# Designing an antibody against a KTSC domain-containing protein

The surface this antibody covers on its target, a KTSC domain-containing protein, spans helices and neighboring strands. Aromatic rings are plentiful there, interspersed with charged glutamates and arginines. All structures and binding effects described here come from computation, and none from laboratory measurement.

Target sequence: MKLINAEENLTAEVTLNGQLLTVRTLLADGGELTGWNYDYAAEGFDPEYAAEAYAYEITRYERAGYAKV

Starting antibody Fv: VH: EVQLVQSGAEVKKPGSSVKVSCKASGGTIRNFMVSWVRQAPGQGLEWMGGIFLAFGFINYAQKFQGRVTITADESTSTAYMELSSLRSEDTAVYYCARGSPTAPNDLVSWGQGTLVTVSS VL: NFMLTQPHSVSESPGKTVTISCTRSSGSIGSEFVYWYQQRPGSAPTTVIYRDDKRPSGVPDRFSGSIDSSSNSASLTISGLKTEDEADYYCQSNDVVTRGAVFGGGTKLTVL

Predicted structure:
Amino acid sequence: MKLINAEENLTAEVTLNGQLLTVRTLLADGGELTGWNYDYAAEGFDPEYAAEAYAYEITRYERAGYAKV
Amino acid sequence: EVQLVQSGAEVKKPGSSVKVSCKASGGTIRNFMVSWVRQAPGQGLEWMGGIFLAFGFINYAQKFQGRVTITADESTSTAYMELSSLRSEDTAVYYCARGSPTAPNDLVSWGQGTLVTVSS
Amino acid sequence: NFMLTQPHSVSESPGKTVTISCTRSSGSIGSEFVYWYQQRPGSAPTTVIYRDDKRPSGVPDRFSGSIDSSSNSASLTISGLKTEDEADYYCQSNDVVTRGAVFGGGTKLTVL
């Protein structure tokens, strides 16, 4: 999922690949402002935890004025 | 339920450092964001920073940048906050608080607090 | 960089309803989740509302949270006031990118 905040000129990339959650905030020049990942399966969680965390992150960015692309 | 138990009260001299501990019981410290919040006598709550080991994430409030160091030890399930160059204005109760693995910004549980007194 | 402003104190009689406001100085109140904490004297804070309007297990349904975009504020509403509700109440929000927390100044609730 790619989300854009046109006002702040920032891009959020939130992806769930299996149970690997990746969250990045990118500057206009493509530089990474923040970035982290978390493998819920490797940490021993059931699959619903990864889905919940993905939805939580998408909600946070949307509320902050980021729009899905 | 994961509970947070903090180290005991401390009395410190100006210019010294303090290191407060926060032990998680009933779970691993690796999978929670642990935040540090302080409260000076008669004052409000002030966020200092936080750590989420599994993400490799550490963040400090700008006010404390350069004086605060937040760490964690998975083997003992304990987070630490160290504040250096202490002043009398740093006299406060220091709290740890934790989120959840899916919602790290949710402070759902609080430690009992640690009083740090800085006196000349 | 924003501030959260709360009234310094509020009071009301047992059985009545109070609302504690939390006004955001810049940016929209709706841009990040709002949280509410209760702190009794000599005690650690406890979470009474998370993610705007959700109650942790064990928090009575007479506690509720809401967002008002027109006043750029969040509210904690406590109905059916009990004497044990007498405490300090803090709101909190976060910076979405850095995840840094911002607390309101706190409100002392007196139940008379």

The prefixes H: and L: mark the antibody's heavy and light chains, and residues without a prefix belong to the target. Numbering is sequential along each chain and follows no antibody scheme.

At the start, the heavy chain's binding loops (CDRs) reach from Trp36 and Tyr38 across to Tyr56. The light chain covers the helical stretch from Tyr56 to Ala64 and parts of the strands. Each round is compared with the reference, meaning the best design so far.

## Round 1: H:Ala103 to Val

What does a branched side chain do at this CDR-H3 position?

Prediction: Valine leaves the computed likelihood of binding about the same. Alanine already rests against Tyr56, and valine's extra carbons find no further partner. Elsewhere, H:Ala54 shifts from Tyr38 to Glu43 and H:Phe55 picks up Asp39 and Tyr40, while H:Asn31 loses its hydrogen bond to Tyr38 and H:Arg30 its packing against Glu43. Alanine stays.

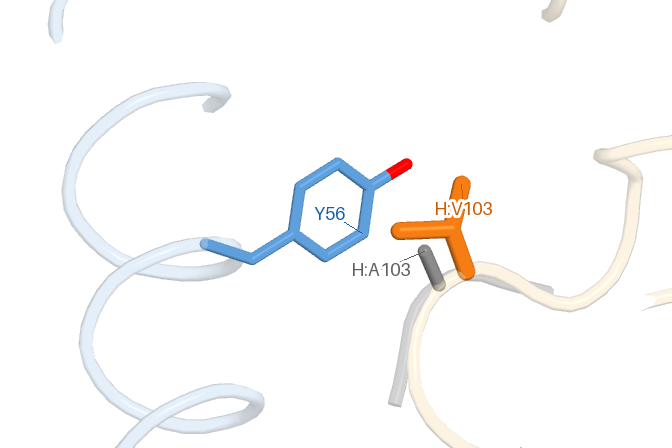
H:Ala103 to Val beside Tyr56, with the old side chain in gray, the new one in orange and the target's residue in blue. Here and below, any dashes link polar atoms that lie close in one sampled model; the text goes by what most predictions agree on, which may be fewer bonds.

## Round 2: H:Ala103 to Phe

How does an aromatic ring fare in the same place?

Prediction: Phenylalanine is computed to be neutral. It keeps the Tyr56 contact and also reaches Glu52, with the same surrounding shifts as in round 1. The site appears to have room for bulk without rewarding it, and the reference is unchanged.

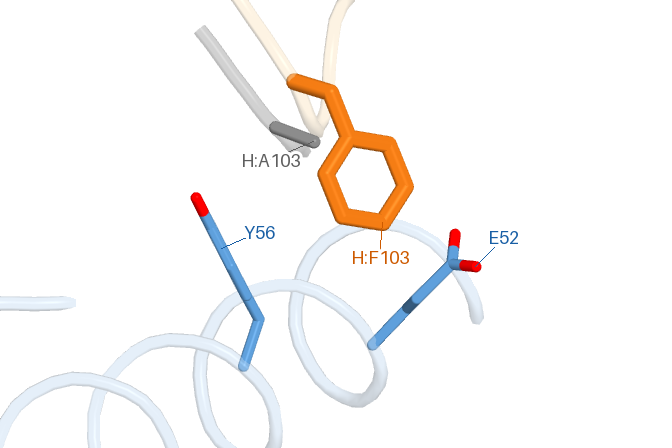
H:Ala103 to Phe, with Glu52 and Tyr56.

## Round 3: L:Arg99 to Trp

What happens when a large ring replaces this CDR-L3 charge?

Prediction: With tryptophan, the antibody is less likely to bind, by the model. Arginine lies against Trp36 and forms a salt bridge with Glu57, despite the like charge of nearby Arg60. The variant cannot be placed reliably on the target, so its contacts are unknown. Tryptophan's inability to form the salt bridge is a plausible cause, and arginine is retained.

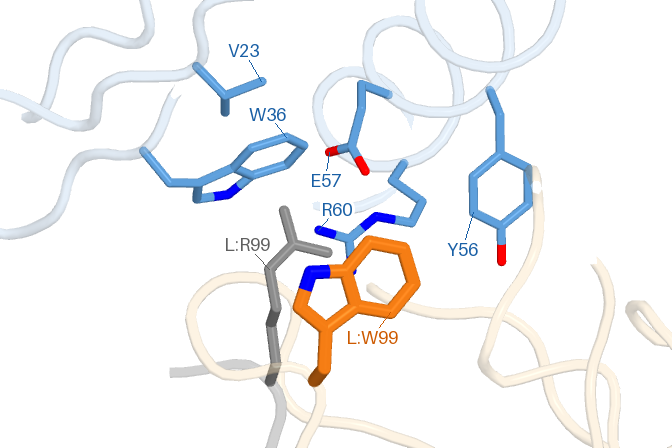
L:Arg99 to Trp, with Val23, Trp36, Tyr56, Glu57 and Arg60.

## Round 4: H:Thr102 to Asn

How does an amide compare with a hydroxyl in CDR-H3?

Prediction: Asparagine brings neither a predicted gain nor a loss. Like threonine, it fits against Tyr49, Glu52 and Ala53 and hydrogen-bonds to Glu52, so either small polar residue seems to serve. H:Pro104 and the backbone of H:Asn105 gain contacts with Tyr56, to no evident benefit. The reference keeps threonine.

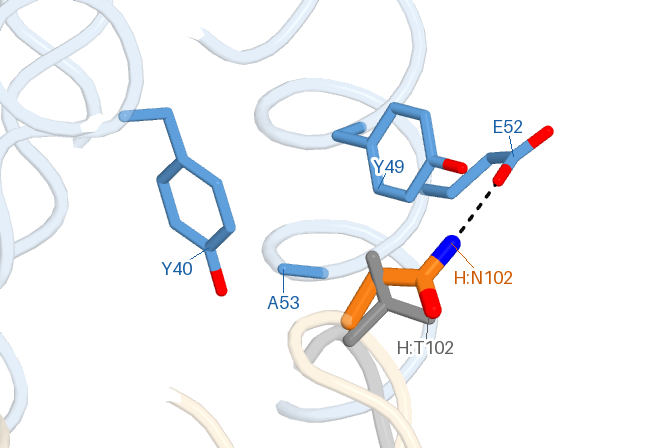
H:Thr102 to Asn, with Tyr40, Tyr49, Glu52 and Ala53.

## Round 5: L:Glu32 to Gln

What follows from removing this CDR-L1 charge while keeping the shape?

Prediction: The glutamine variant is about as likely to bind, by the model. The salt bridge with Arg60 gives way to a hydrogen bond to that residue's backbone, which may compensate. The backbone hydrogen bond to Arg63 survives, although L:Phe33 comes away from Arg60. Glutamate remains.

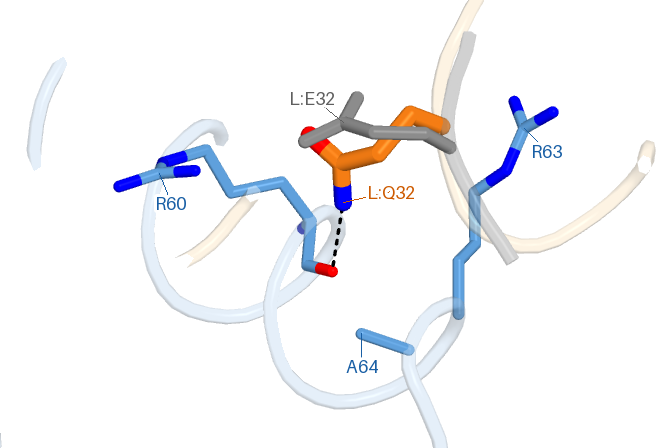
L:Glu32 to Gln, with Arg60, Arg63 and Ala64.

## Round 6: L:Gly100 to Tyr

What does a large side chain do where CDR-L3 has none?

Prediction: Tyrosine is computed to be favorable. Neither residue holds a lasting contact with the target. Nearby, L:Phe33 gains Thr59 and L:Arg99 loses Trp36, which does not clearly explain the result. Replacing a flexible glycine may steady the loop. The design with L:Tyr100 becomes the reference.

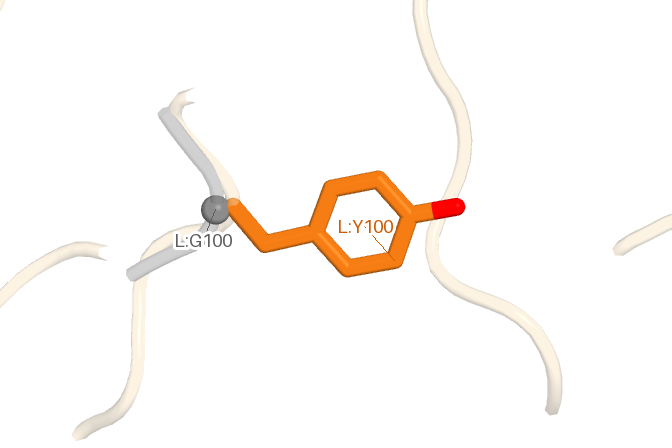
L:Gly100 to Tyr, with no target residue near enough to draw.

## Round 7: L:Phe33 to Tyr

Does a hydroxyl on this CDR-L1 ring matter?

Prediction: Tyrosine makes little computed difference. The ring still sits against Tyr56, Arg60 and Arg63, a natural setting because aromatic faces pair well with other rings and with arginine. It gives up Thr59, while L:Arg99 returns to Trp36. The substitution is not adopted in this round.

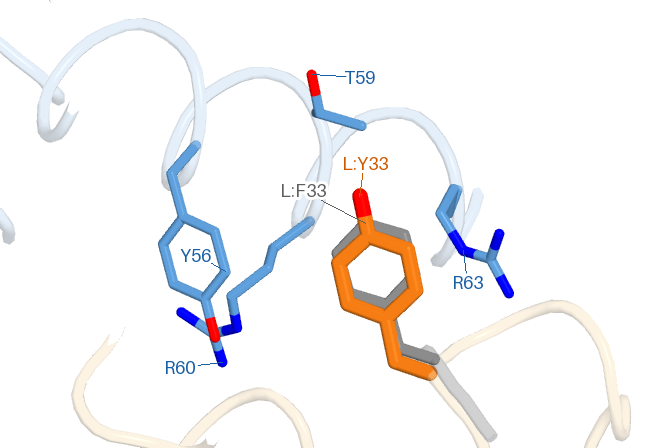
L:Phe33 to Tyr, with Tyr56, Thr59, Arg60 and Arg63.

## Round 8: H:Asn31 to Tyr, H:Asn105 to Asp and L:Asn94 to Tyr

What comes of replacing these asparagines together?

Prediction: The combination is a predicted loss. H:Tyr31 keeps Phe45 and adds Glu43, but lacks asparagine's hydrogen bond to Tyr38. H:Asp105, like its predecessor, only grazes Tyr56 and Arg60, and L:Tyr94 is likewise no more engaged than the residue it replaces. CDR-H2 trades contacts with Trp36 and Tyr38 for Asp39, Tyr40 and Glu43. No single substitution can be blamed, and all are dropped.

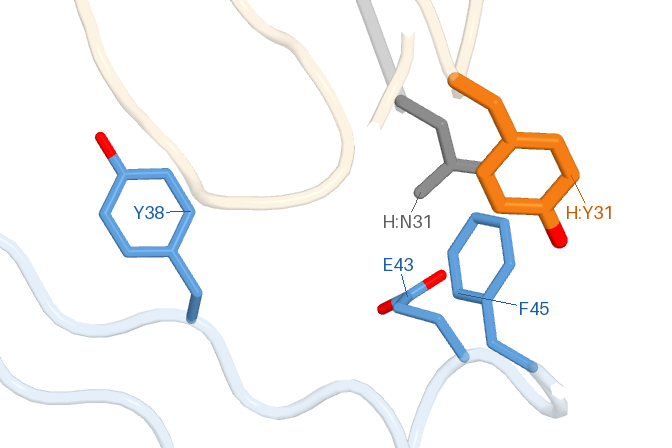
H:Asn31 to Tyr, with Tyr38, Glu43 and Phe45.

## Round 9: L:Arg51 to Met

How does a long, uncharged side chain behave here in CDR-L2?

Prediction: Methionine is computed to be unfavorable. Arginine leans on Tyr56, whereas methionine finds no stable partner, so an attraction between the positive charge and the ring may be lost. The heavy chain also shifts, losing the H:Asn31 hydrogen bond to Tyr38 and the H:Phe55 contact with Trp36. Arginine stays.

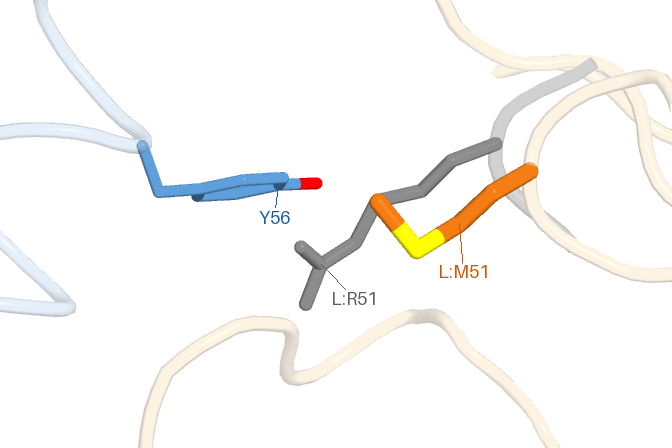
L:Arg51 to Met, with Tyr56.

## Round 10: L:Gly30 to Ala

What is the effect of adding a methyl group to CDR-L1?

Prediction: By the model, alanine leaves binding about as likely as before. Glycine only brushes Arg63 in the reference, while alanine's backbone hydrogen-bonds to it. An exposed hydrogen bond competes with water, which may be why this one adds little. Glycine is kept.

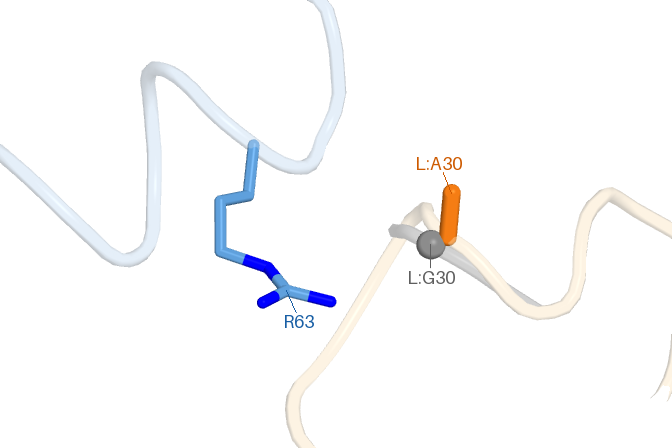
L:Gly30 to Ala, with Arg63.

## Round 11: L:Ser31 to Ala

What happens when the next residue loses its hydroxyl?

Prediction: The change to alanine is computed to be neutral. Both residues nestle against Ala64 and share a backbone-to-backbone hydrogen bond with it, and neither interaction needs a hydroxyl. L:Arg99 regains Trp36 as L:Phe33 leaves Thr59. Serine remains in the reference.

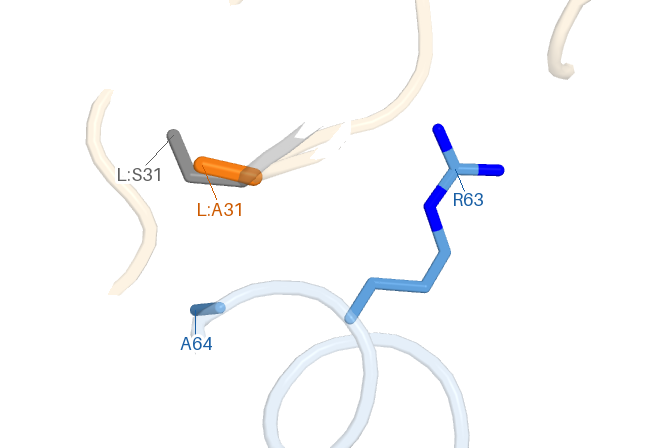
L:Ser31 to Ala, with Arg63 and Ala64.

## Round 12: H:Asp106 to Tyr

How does a ring compare with a short acid at this CDR-H3 position?

Prediction: Tyrosine brings a predicted loss. Aspartate makes only glancing contact with Tyr56, and tyrosine makes none that persists. Farther off, the hydrogen bonds from H:Thr102 to Glu52 and from the L:Glu32 backbone to Arg63 disappear, as does the L:Phe33 contact with Arg60. Aspartate may therefore help position the loops, and it is retained.

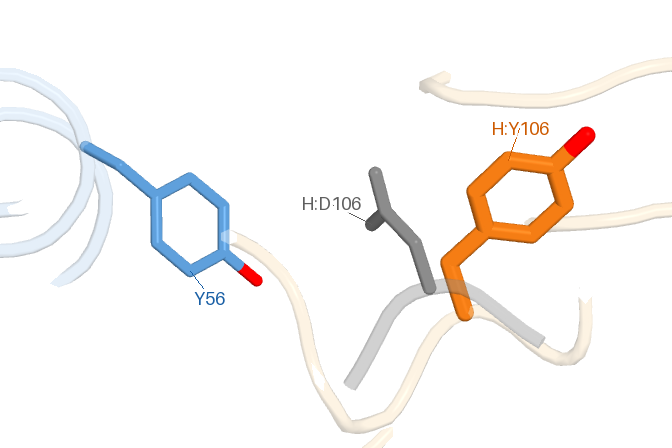
H:Asp106 to Tyr, with Tyr56.

## Round 13: L:Asp95 to Glu

What does lengthening this CDR-L3 acid by one carbon do?

Prediction: Glutamate makes the antibody more likely to bind, by the model. Either acid has only marginal contact with Arg60, so the effect is probably indirect. The H:Asn105 backbone gains a hydrogen bond to Tyr56 and L:Arg99 recovers Trp36, while packing is lost between L:Phe33 and Thr59 and between L:Val96 and Arg60. L:Glu95 joins L:Tyr100 in the reference.

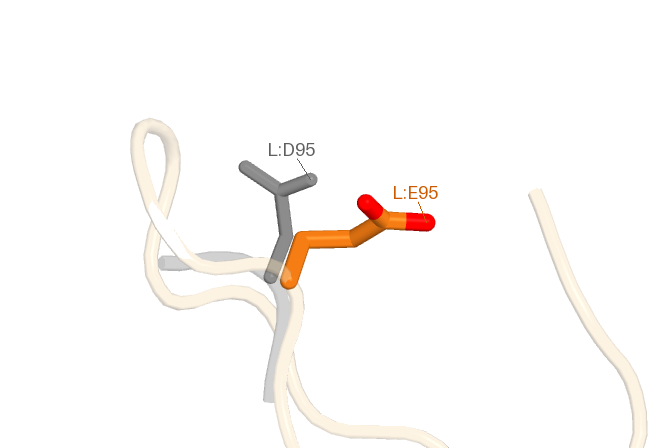
L:Asp95 to Glu, with no target residue close enough to show.

## Round 14: H:Phe55 to Trp

Does ring size matter at this CDR-H2 position?

Prediction: Tryptophan produces no appreciable computed change. Both rings lie against Trp36 and Tyr38, suggesting that phenylalanine already covers this aromatic patch adequately. The reference stands.

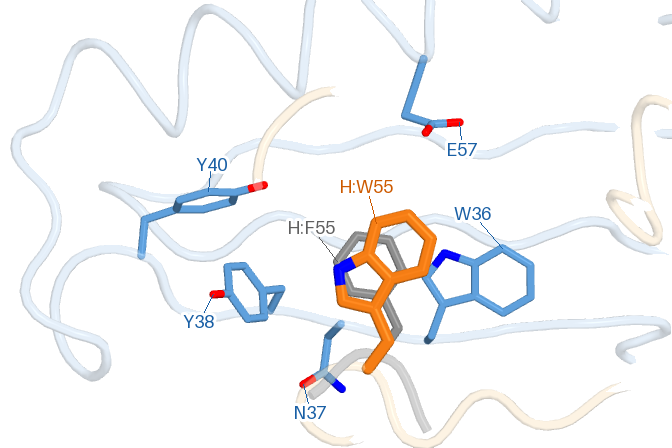
H:Phe55 to Trp, with Trp36, Asn37, Tyr38, Tyr40 and Glu57.

## Round 15: H:Ile29 to Val, H:Ile58 to Leu and L:Phe33 to Tyr

How do these conservative substitutions fare as a set?

Prediction: Together they give a predicted gain. Neither heavy-chain position engages the target steadily, before or after, and L:Tyr33 keeps the ring's contacts with Tyr56, Arg60 and Arg63. The new contacts arise in CDR-H2, where H:Phe52 meets Tyr38, and H:Phe55 reaches Val23 and forms a backbone-to-backbone hydrogen bond with Asn37.

L:Phe33 to Tyr is neutral alone on an earlier reference, which hints at a contribution from the heavy chain, but the credit cannot be divided. All three are carried forward.

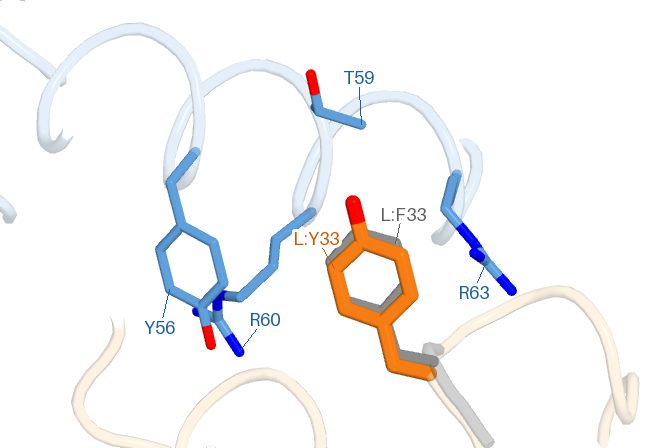
L:Phe33 to Tyr, shown among Tyr56, Thr59, Arg60 and Arg63.

## Round 16: L:Arg99 to Ser

What does a small polar residue do in place of this arginine?

Prediction: Serine is computed to be strongly unfavorable. The Glu57 salt bridge and the Trp36 contact both vanish, leaving only a faint touch on Arg60. H:Phe55 also lets go of Val23 and Asn37, and H:Phe57 of Trp36. Since both a large and a small neutral replacement give predicted losses, arginine's charge and reach seem to outweigh any repulsion from Arg60. Arginine stays.

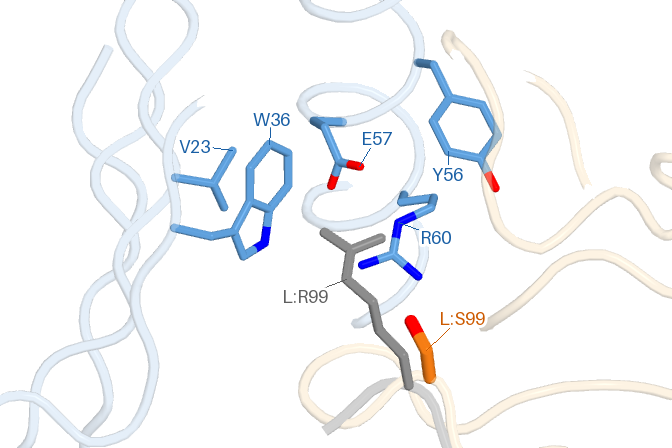
L:Arg99 to Ser, with Val23, Trp36, Tyr56, Glu57 and Arg60.

## Round 17: L:Ile29 to Tyr

What happens when an aromatic ring replaces this branched CDR-L1 residue?

Prediction: The tyrosine variant is more likely to bind, by the model. Isoleucine scarcely reaches Arg63, whereas tyrosine settles against Leu10 and Leu33 on the strands. Covering these nonpolar side chains is a plausible source of the gain. The L:Gly30 backbone switches its hydrogen bond from Arg63 to Glu8, L:Tyr33 gains Thr59, and L:Asp52 presses against Arg63, while H:Phe55 releases Val23 and Asn37. L:Tyr29 enters the reference.

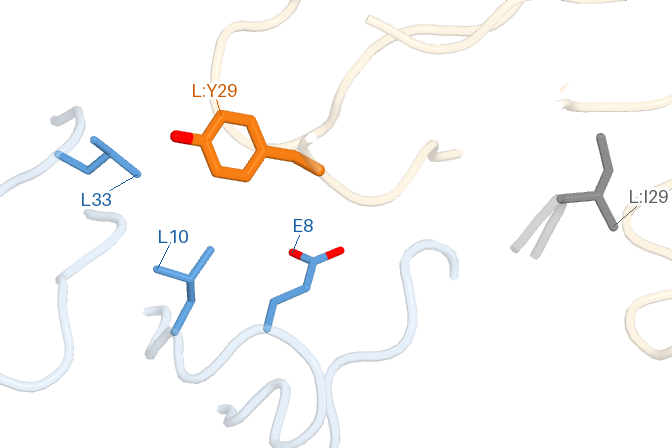
L:Ile29 to Tyr, with Glu8, Leu10 and Leu33, and the old binder overlaid on the new pose.

## The resulting design

The round 17 design is the best overall and, by the model, far more likely to bind than the start, with a confidently predicted interface. It carries H:Ile29 to Val, H:Ile58 to Leu, L:Ile29 to Tyr, L:Phe33 to Tyr, L:Asp95 to Glu and L:Gly100 to Tyr.

Final antibody Fv: VH: EVQLVQSGAEVKKPGSSVKVSCKASGGTVRNFMVSWVRQAPGQGLEWMGGIFLAFGFLNYAQKFQGRVTITADESTSTAYMELSSLRSEDTAVYYCARGSPTAPNDLVSWGQGTLVTVSS VL: NFMLTQPHSVSESPGKTVTISCTRSSGSYGSEYVYWYQQRPGSAPTTVIYRDDKRPSGVPDRFSGSIDSSSNSASLTISGLKTEDEADYYCQSNEVVTRYAVFGGGTKLTVL

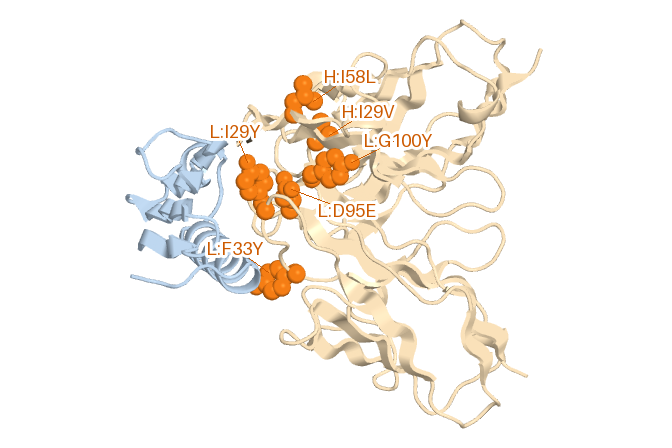
The whole final complex, with the target in pale blue, the binder in pale orange and the side chains that differ from the start as orange spheres.

## What this target wants from a binder

The predictions favor arginine where the target offers an acid or a ring: L:Arg99 at Glu57 and Trp36, and L:Arg51 at Tyr56. They also favor an aromatic residue, L:Tyr29, over Leu10 and Leu33. Rings at H:Phe55, on Trp36 and Tyr38, and at L:Tyr33, on the helix, carry much of the remaining packing, with some latitude in ring type.

The acids L:Glu32 and L:Asp52 pair with Arg60 and Arg63, although glutamine is computed to serve equally well at the former. A small hydrogen-bonding residue such as H:Thr102 suits Glu52. Residues with little direct contact matter too, as the predictions prefer L:Tyr100, L:Glu95 and H:Asp106, possibly for loop shape.

The changes to avoid, by the model, are neutral replacements for L:Arg99 or L:Arg51, a bulky ring in place of H:Asp106, and the combined asparagine substitutions of round 8. Extra bulk at H:Ala103 or H:Phe55, which already touch the target, brings no predicted gain.